# Fitting a minibinder to a methionine patch edged with acids

The site on phosphoenolpyruvate--glycerone phosphotransferase posed a mixed chemical problem. Its helices displayed methionines and a phenylalanine among several glutamates, with small polar residues and loop backbone nearby. Covering nonpolar side chains is generally favorable, but stripping water from charged and polar neighbors is costly unless they receive new partners.

Target sequence: MTKSYGVFIASHSASLAEGVAELLKGSAPDVPITFTGGNDDGELGASFEKIEAALTANSAVEVFAFYDLGSAKMTLEMVMEMAEKPVHLMDAALVEGAYTAAALAQGGASFEAIREQLESLMVKRK

Starting binder, 84 residues: PPNRPLTEAEERRLARRVGRLLEAGDERAVARIMRGASRNERRVVLRTFADFFPRRNEERGPDPDDLALFARYRRLFAEVLRAQ

Computed backbone of the complex, before any changes:
């Protein structure tokens, strides 16, 4: 059964993004999960084209997006400006936040229920 | 404006123009480009902007004002894109 929400992961590291996604797939086999990490050369960093492609490839009609570091967040924010589906950028801790969102989406939780749970996982910024 | 594919040369020219305006801090000129741009051209502007801060940080080291500057441009781009 197709779920209403997907999860997208943008990391500074390709290996980190992949590892988090594998963790999520174990508990959320029906949730569309896409991920990317690293720059265009495959080194630490972010790539507009890689993020755009992986976000667009997510089959869900609405996506919760997670990131690890500020440069990944900045790039993702620019990709989101032209996204053709709702993307909810979450400032929650990457592993705990993405796992929670995927597990709740697997269980059919509403947007509000997912958002509420993620609020307890937010990383404070000053 | 009509949304047609850009050639590589057109993309490179636009990216260089936007990059120079970002270096100069000319927010009004960047906004004018975004307002007049096709969808494909706006994608080039956003991509150029996304690469600007990492490259600047690599060349000059961290600048504590970069987050505020990023936020100003992000609001500007959101307003322009929503008005379309």
């Amino acid at each position: 059964m197709t779920k209403s929400y997907g999860v997208f992961i943008a990391s500074h590291s390709a290996s980190l993004a992949e590892g988090v996604a594998e963790l999520l797939k174990g508990s959320a086999p029906d949730v569309p999960i896409t991920f990317t990490g690293g720059n265009d050369d495959g080194e630490l960093g972010a790539s507009f084209e890689k993020i755009e492609a992986a976000l667009t490839a997510n089959s869900a009609v609405e996506v919760f997006a997670f990131y690890d570091l500020g440069s990944a967040k900045m790039t993702l924010e620019m990709v989101m400006e032209m996204a053709e589906k709702p993307v909810h950028l979450m400032d929650a801790a990457l592993v705990e936040g993405a796992y929670t969102a995927a597990a709740l989406a697997q269980g059919g939780a509403s947007f509000e229920a997912i958002r509420e749970q993620l609020e307890s996982l937010m990383v404070k910024r000053k | 404006p009509p949304n047609r594919p850009l050639t590589e040369a057109e993309e490179r020219r636009l990216a260089r123009r936007v990059g120079r305006l970002l270096e100069a801090g000319d927010e009004r000129a960047v906004a004018r480009i975004m307002r007049g741009a096709s969808r494909n051209e706006r994608r080039v502007v956003l991509r150029t902007f996304a690469d600007f801060f990492p490259r600047r940080n690599e060349e000059r080291g961290p600048d504590p004002d970069d987050l505020a500057l990023f936020a100003r441009y992000r609001r500007l781009f959101a307003e322009v894109l929503r008005a379309q």

All structures and binding effects described here were computed, and none was measured. Each mutant was built from and compared with the best design up to that point, called the working design.

## 1. R43F+R47V+A50L

All three mutations lay in binder helix 3. Arg43 and Arg47 had rested against target Phe48 and formed salt bridges with target Glu52 and Glu49, respectively, while Ala50 had touched target Thr75 and Met78. Per the model, the combination probably lowered affinity greatly. No reliable bound arrangement emerged, and the mutant was set aside. Lost charge pairs or crowding by leucine could have been responsible.

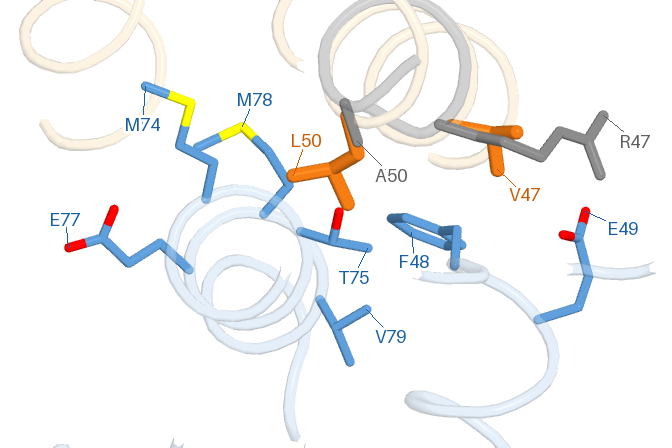
A50L and R47V, overlaid on the earlier design's pose near target Phe48, Glu49, Thr75 and Met78, with old side chains gray, new ones orange and target residues blue. Dashes in these pictures mark polar contacts in a single prediction; the description keeps to bonds found in a majority of the models.

## 2. R47Y

Tyrosine replaced binder Arg47, the partner of target Phe48 and Glu49. This single mutation was expected to weaken the complex severely. The model could not place the mutant with confidence, so the starting design was retained. A ring can cover nonpolar surface but cannot form a salt bridge, which suggested that the positive charge mattered.

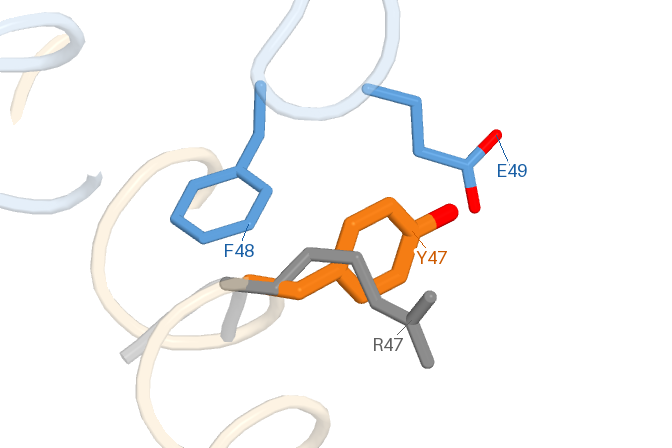
R47Y beside target Phe48 and Glu49.

## 3. R39I+A50H+A78K

Binder Arg39, in helix 3, had touched target Met82, hydrogen-bonded to its backbone and paired with target Glu84. Binder Ala50 had faced target Thr75 and Met78, and Ala78 in helix 4 had grazed target Glu81. What these mutations produced was much weaker predicted binding. With no dependable structure, crowding by histidine was only one possible cause, and none of the three was kept.

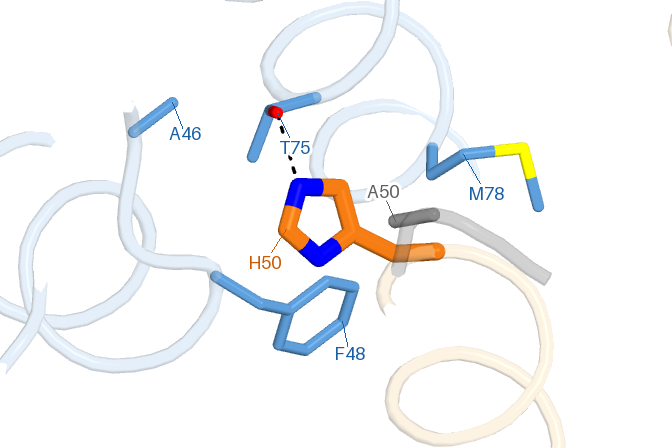
A50H among target Ala46, Phe48, Thr75 and Met78.

## 4. R39S

Serine shortened binder Arg39, which had reached target Met82 and Glu84. The mutant's modelled grip on the target loosened. Ser39 made no lasting contact, although binder Asn57 gained one with target Met74 and binder Glu58 hydrogen-bonded to target Ser71. These gains apparently did not repay the loss of the arginine, which therefore stayed.

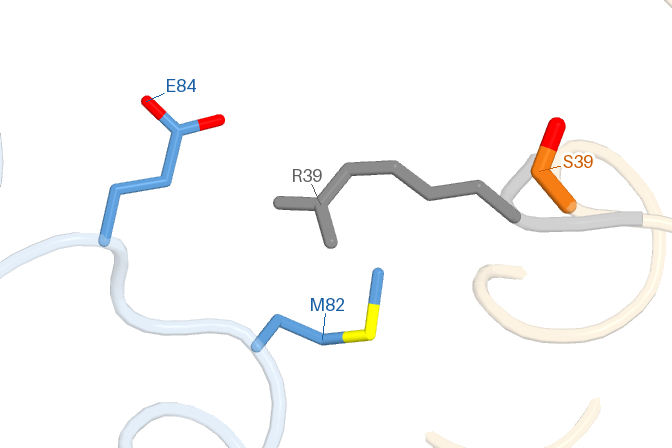
R39S near target Met82 and Glu84.

## 5. R74E

Arg74, in binder helix 4, had lain against target Met78 and formed a salt bridge with target Glu77. The computed effect of reversing its charge was unfavorable for binding. The new glutamate still touched the methionine but sat close to target Glu77 and Glu81. Repulsion had probably replaced attraction, and the mutation was dropped.

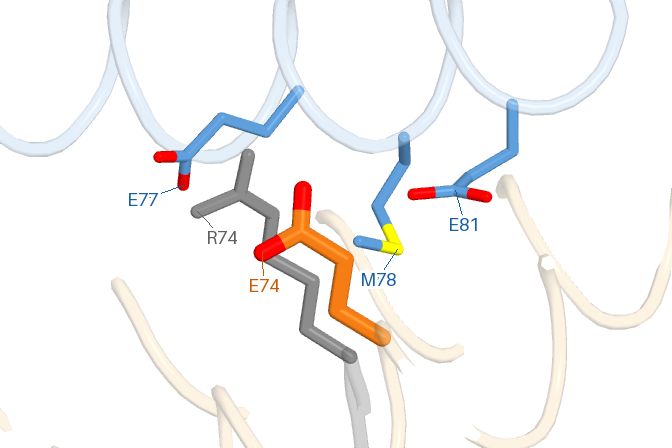
R74E with target Glu77, Met78 and Glu81.

## 6. P54A

Alanine replaced Pro54, a residue of binder helix 3 with no persistent target contact. According to the model, P54A probably boosted affinity by a large margin. Ala54 now touched target Ser71, binder Asn57 met target Met74, and binder Glu58 lay against and hydrogen-bonded to target Ser71.

Proline lacks the amide hydrogen that a helix uses for bonding, so its removal plausibly let this stretch settle against the target. The Asn57 and Glu58 contacts had also appeared with R39S, so they were unlikely to be the whole explanation. The P54A mutant became the working design.

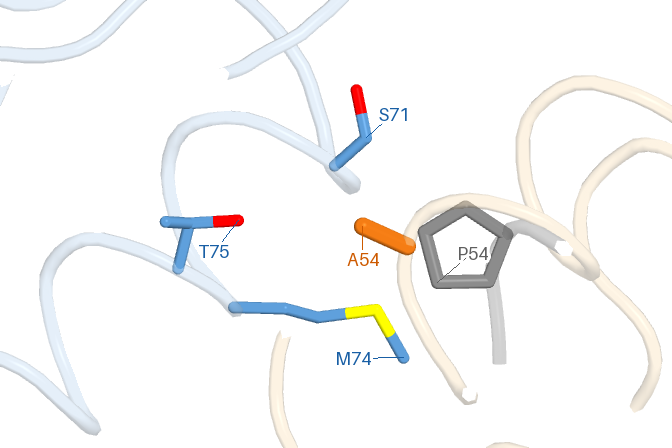
P54A near target Ser71, Met74 and Thr75.

## 7. R47Q+F49D+E58Y

In binder helix 3, Arg47 had paired with target Glu49, and Phe49 had covered target Met78. Binder Glu58 had nestled against target His12 and Gly45, hydrogen-bonding to target Ser71 and the backbone of target Ala46. The mutations were expected to weaken the complex greatly. No convincing bound structure was found, and they were discarded. A salt bridge, a nonpolar contact and hydrogen bonds had been put at risk together, leaving the cause unresolved.

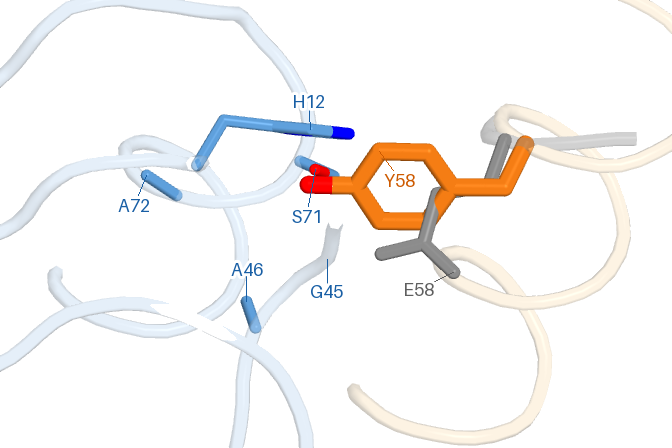
E58Y, overlaid on the earlier design's pose, near target His12, Gly45, Ala46 and Ser71.

## 8. L46G+N57M+F70Y

Leu46, in binder helix 3, had spanned target Phe48, Met78, Glu81 and Met82. Binder Asn57 had touched target Ser71 and Met74, and Phe70 in helix 4 had touched target Met74 and Met78. The predicted grip of this mutant loosened.

Binder Gly46 scarcely reached the target, and binder Arg39 lost hold of target Met82. Binder Met57 met target Gly70 and Ser71, while Tyr70 hydrogen-bonded to target Glu77 and the backbone of target Met74. Glycine may have cost both packing and helix stability, though its effect was not isolated. The working design stood.

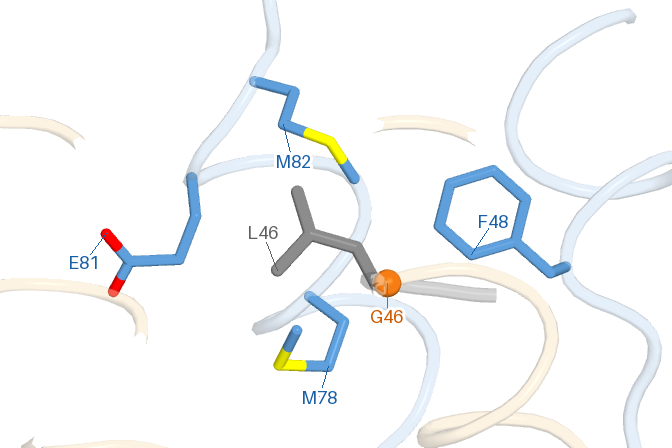
L46G facing target Phe48, Met78, Glu81 and Met82.

## 9. F49I+N57R+E58R

Binder Phe49 had contacted target Met78, and binder Asn57 and Glu58 had both met target Ser71. The modelled effect of replacing all three was unfavorable for binding. Ile49 kept the methionine contact and Arg57 lay along target Gly70, Ser71 and Met74, but Arg58 touched only target His12. Loss of the glutamate's hydrogen bonds was a plausible contributor, and the mutant was not adopted.

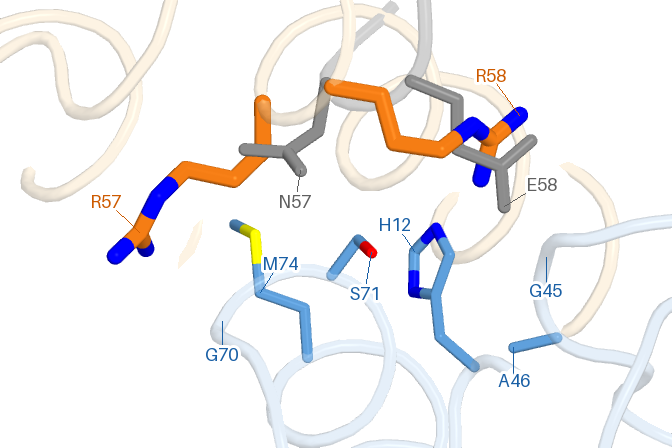
E58R and N57R near target His12, Gly70, Ser71 and Met74.

## 10. R39M+R47H+E58H

Binder Arg39 and Arg47 had formed salt bridges with target Glu84 and Glu49, and binder Glu58 had bonded to target Ala46 and Ser71. Per the model, these mutations probably lowered affinity. Met39 still touched target Met82, and His47 target Phe48 and Glu49, while His58 shifted to target Leu44. Contact without the former salt bridges and hydrogen bonds seemed insufficient, and the working design was unchanged.

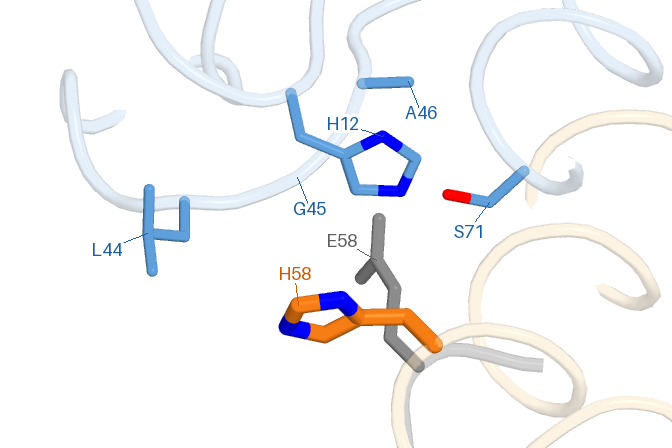
E58H with target His12, Leu44, Ala46 and Ser71.

## 11. R39G+L67I+R74Y

Binder Arg39 and Arg74 had paired with target Glu84 and Glu77, whereas Leu67 in helix 4 had only brushed target Met74. The set was expected to weaken the complex sharply. It gave no trustworthy placement and was rejected. Removing two arginines agreed with the earlier single mutations at those positions, but no contacts were available to confirm that reading.

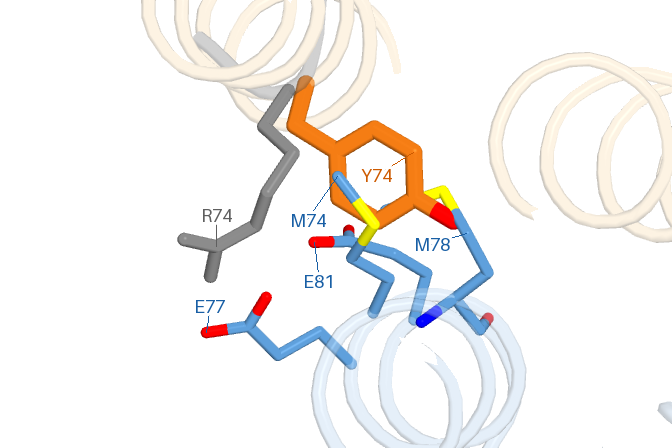
R74Y, overlaid on the earlier design's pose, beside target Met74, Glu77, Met78 and Glu81.

## 12. R39M+A50L+A78L

Binder Arg39 had engaged target Met82 and Glu84, Ala50 had sat against target Thr75 and Met78, and Ala78 had skimmed target Glu81. What the three nonpolar replacements produced was far weaker computed binding. The bound geometry was uncertain, and none was carried forward. Enlarging binder Ala50 had again accompanied a large loss, hinting at limited room there.

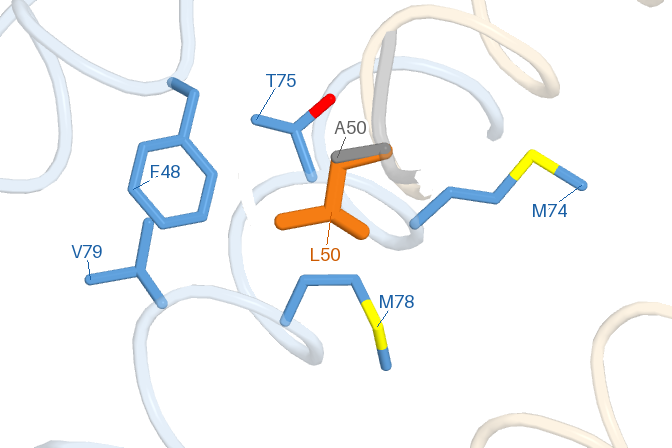
A50L, overlaid on the earlier design's pose, among target Phe48, Met74, Thr75, Met78 and Val79.

## 13. F49Y+F53V+R74A

Phe49 and Phe53 of binder helix 3 had covered target Met78 and Met74, respectively, and binder Arg74 had paired with target Glu77. The mutant's predicted grip loosened drastically. The model settled on no clear complex, and the working design remained. Poorer methionine packing and a missing salt bridge were both reasonable suspects.

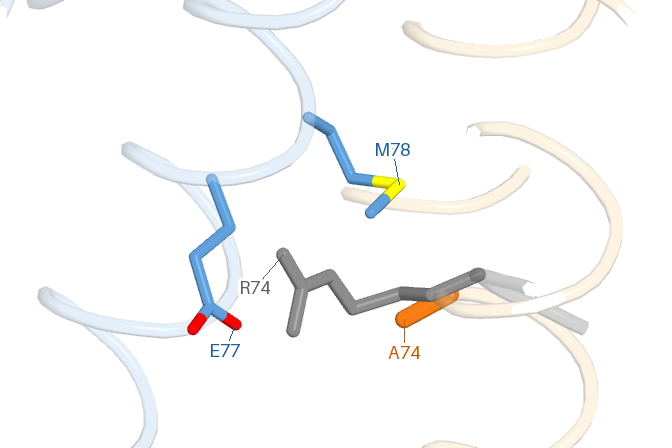
R74A beside target Glu77 and Met78.

## 14. R39V+R43E+E58R

Binder Arg39 and Arg43 had balanced target Glu84 and Glu52, while binder Glu58 had hydrogen-bonded to target Ala46 and Ser71. The computed effect was strongly unfavorable for binding. The mutant could not be positioned reliably and was set aside. Repulsion between binder Glu43 and target Glu52 may have added to the loss of polar partners.

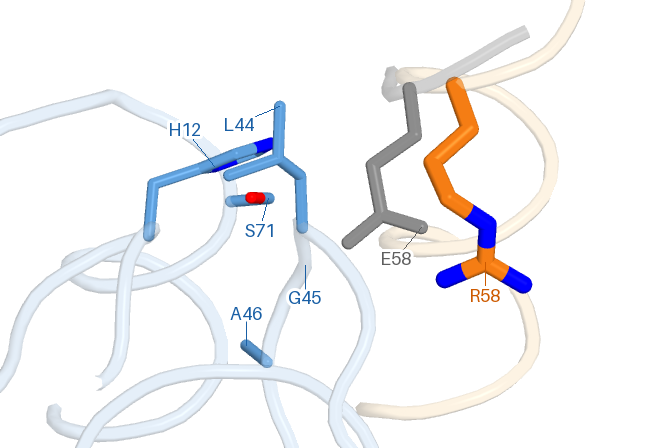
E58R, overlaid on the earlier design's pose, near target His12, Gly45, Ala46 and Ser71.

## 15. L46A+A71E+F77V

Binder Leu46 had pressed against target Phe48, Met78, Glu81 and Met82. In binder helix 4, Ala71 had lacked a stable contact and Phe77 had only grazed target Met78. Per the model, the combination probably boosted affinity, and it became the working design.

Binder Ala46 still touched target Met78 and Met82, and Val77 now rested on target Met78. Binder Ala50 reached target Phe48, whose backbone gained a hydrogen bond from binder Asp51. Smaller side chains may have let the helices reseat. However, binder Arg39 lost its contacts, and binder Glu71 and Asp51 approached like charges on target Glu77 and Asp40. The Phe48 gains had also occurred in the L46G combination, so the contacts explained the result only partly, and no single mutation could be credited.

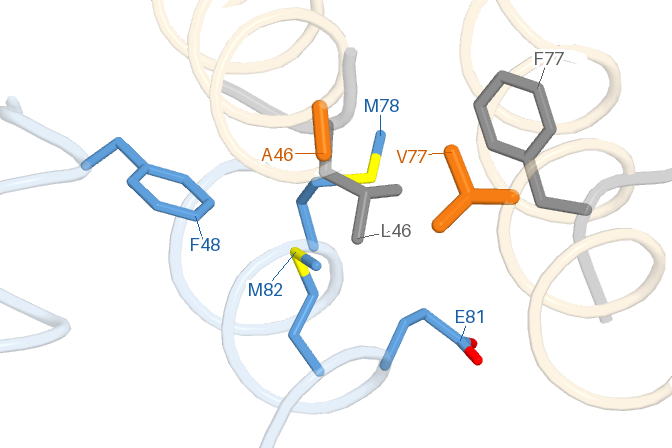
L46A and F77V with target Phe48, Met78, Glu81 and Met82.

## 16. F49W+N57H+E58L

Binder Phe49 had touched target Met78, Asn57 had by now bonded to the backbone of target Ser71, and Glu58 had kept its bonds to target Ala46 and Ser71. The mutations were expected to weaken the complex greatly. Trp49 and His57 preserved packing, but Leu58 hardly reached the target loops, and the hydrogen bonds from binder positions 57 and 58 vanished. That loss probably contributed, and the mutant was not kept.

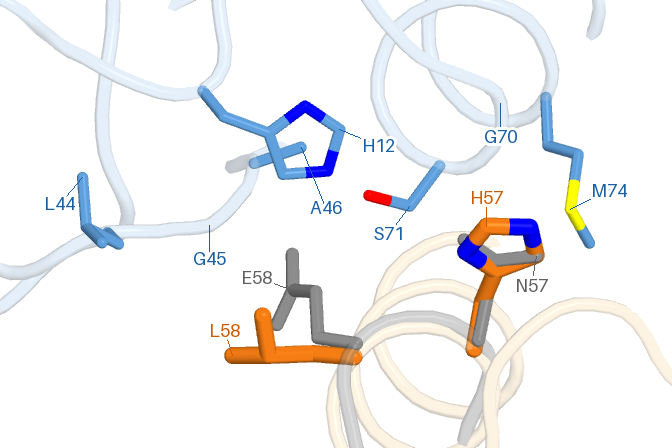
E58L and N57H near target His12, Gly45, Ala46, Ser71 and Met74.

## The resulting design and the target's preferences

The best design carried L46A+P54A+A71E+F77V. It was predicted to bind far better than the start, with a confidently modelled interface.

Final sequence: PPNRPLTEAEERRLARRVGRLLEAGDERAVARIMRGASRNERRVVARTFADFFARRNEERGPDPDDLALFERYRRLVAEVLRAQ

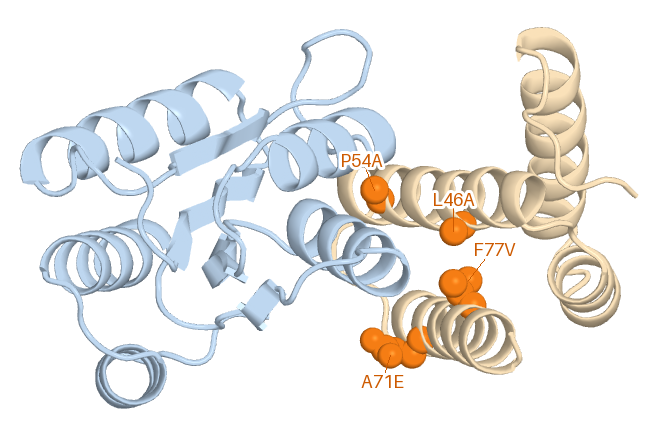
The whole final complex, with the target pale blue, the binder pale orange and side chains that differ from the start as orange spheres.

The predictions favored a nonpolar face on binder helices 3 and 4 over target Met74, Met78 and Met82. Binder Phe49, Phe53 and Phe70 supplied aromatic cover, supported by Leu67 and Leu81, with compact residues at 46, 50 and 77. Around that face, they favored binder arginines at 43, 47 and 74, which ended up paired with target Glu49, Glu52 and Glu81. Binder Arg39 was preferred to serine early on, although its contacts were absent from the final complex. Near target Ser71 and the adjacent loop, the preferred binder residues were a helix-forming alanine at 54 and the hydrogen-bonding Asn57 and Glu58.

The clearest features to avoid in the binder, judging by predictions for single mutations, were proline at 54, tyrosine in place of Arg47 and an acid at 74. Bulk at 50, glycine at 46 and replacement of Arg43, Phe49 or Glu58 also appeared disfavored, with less certainty because each was tested only alongside other mutations.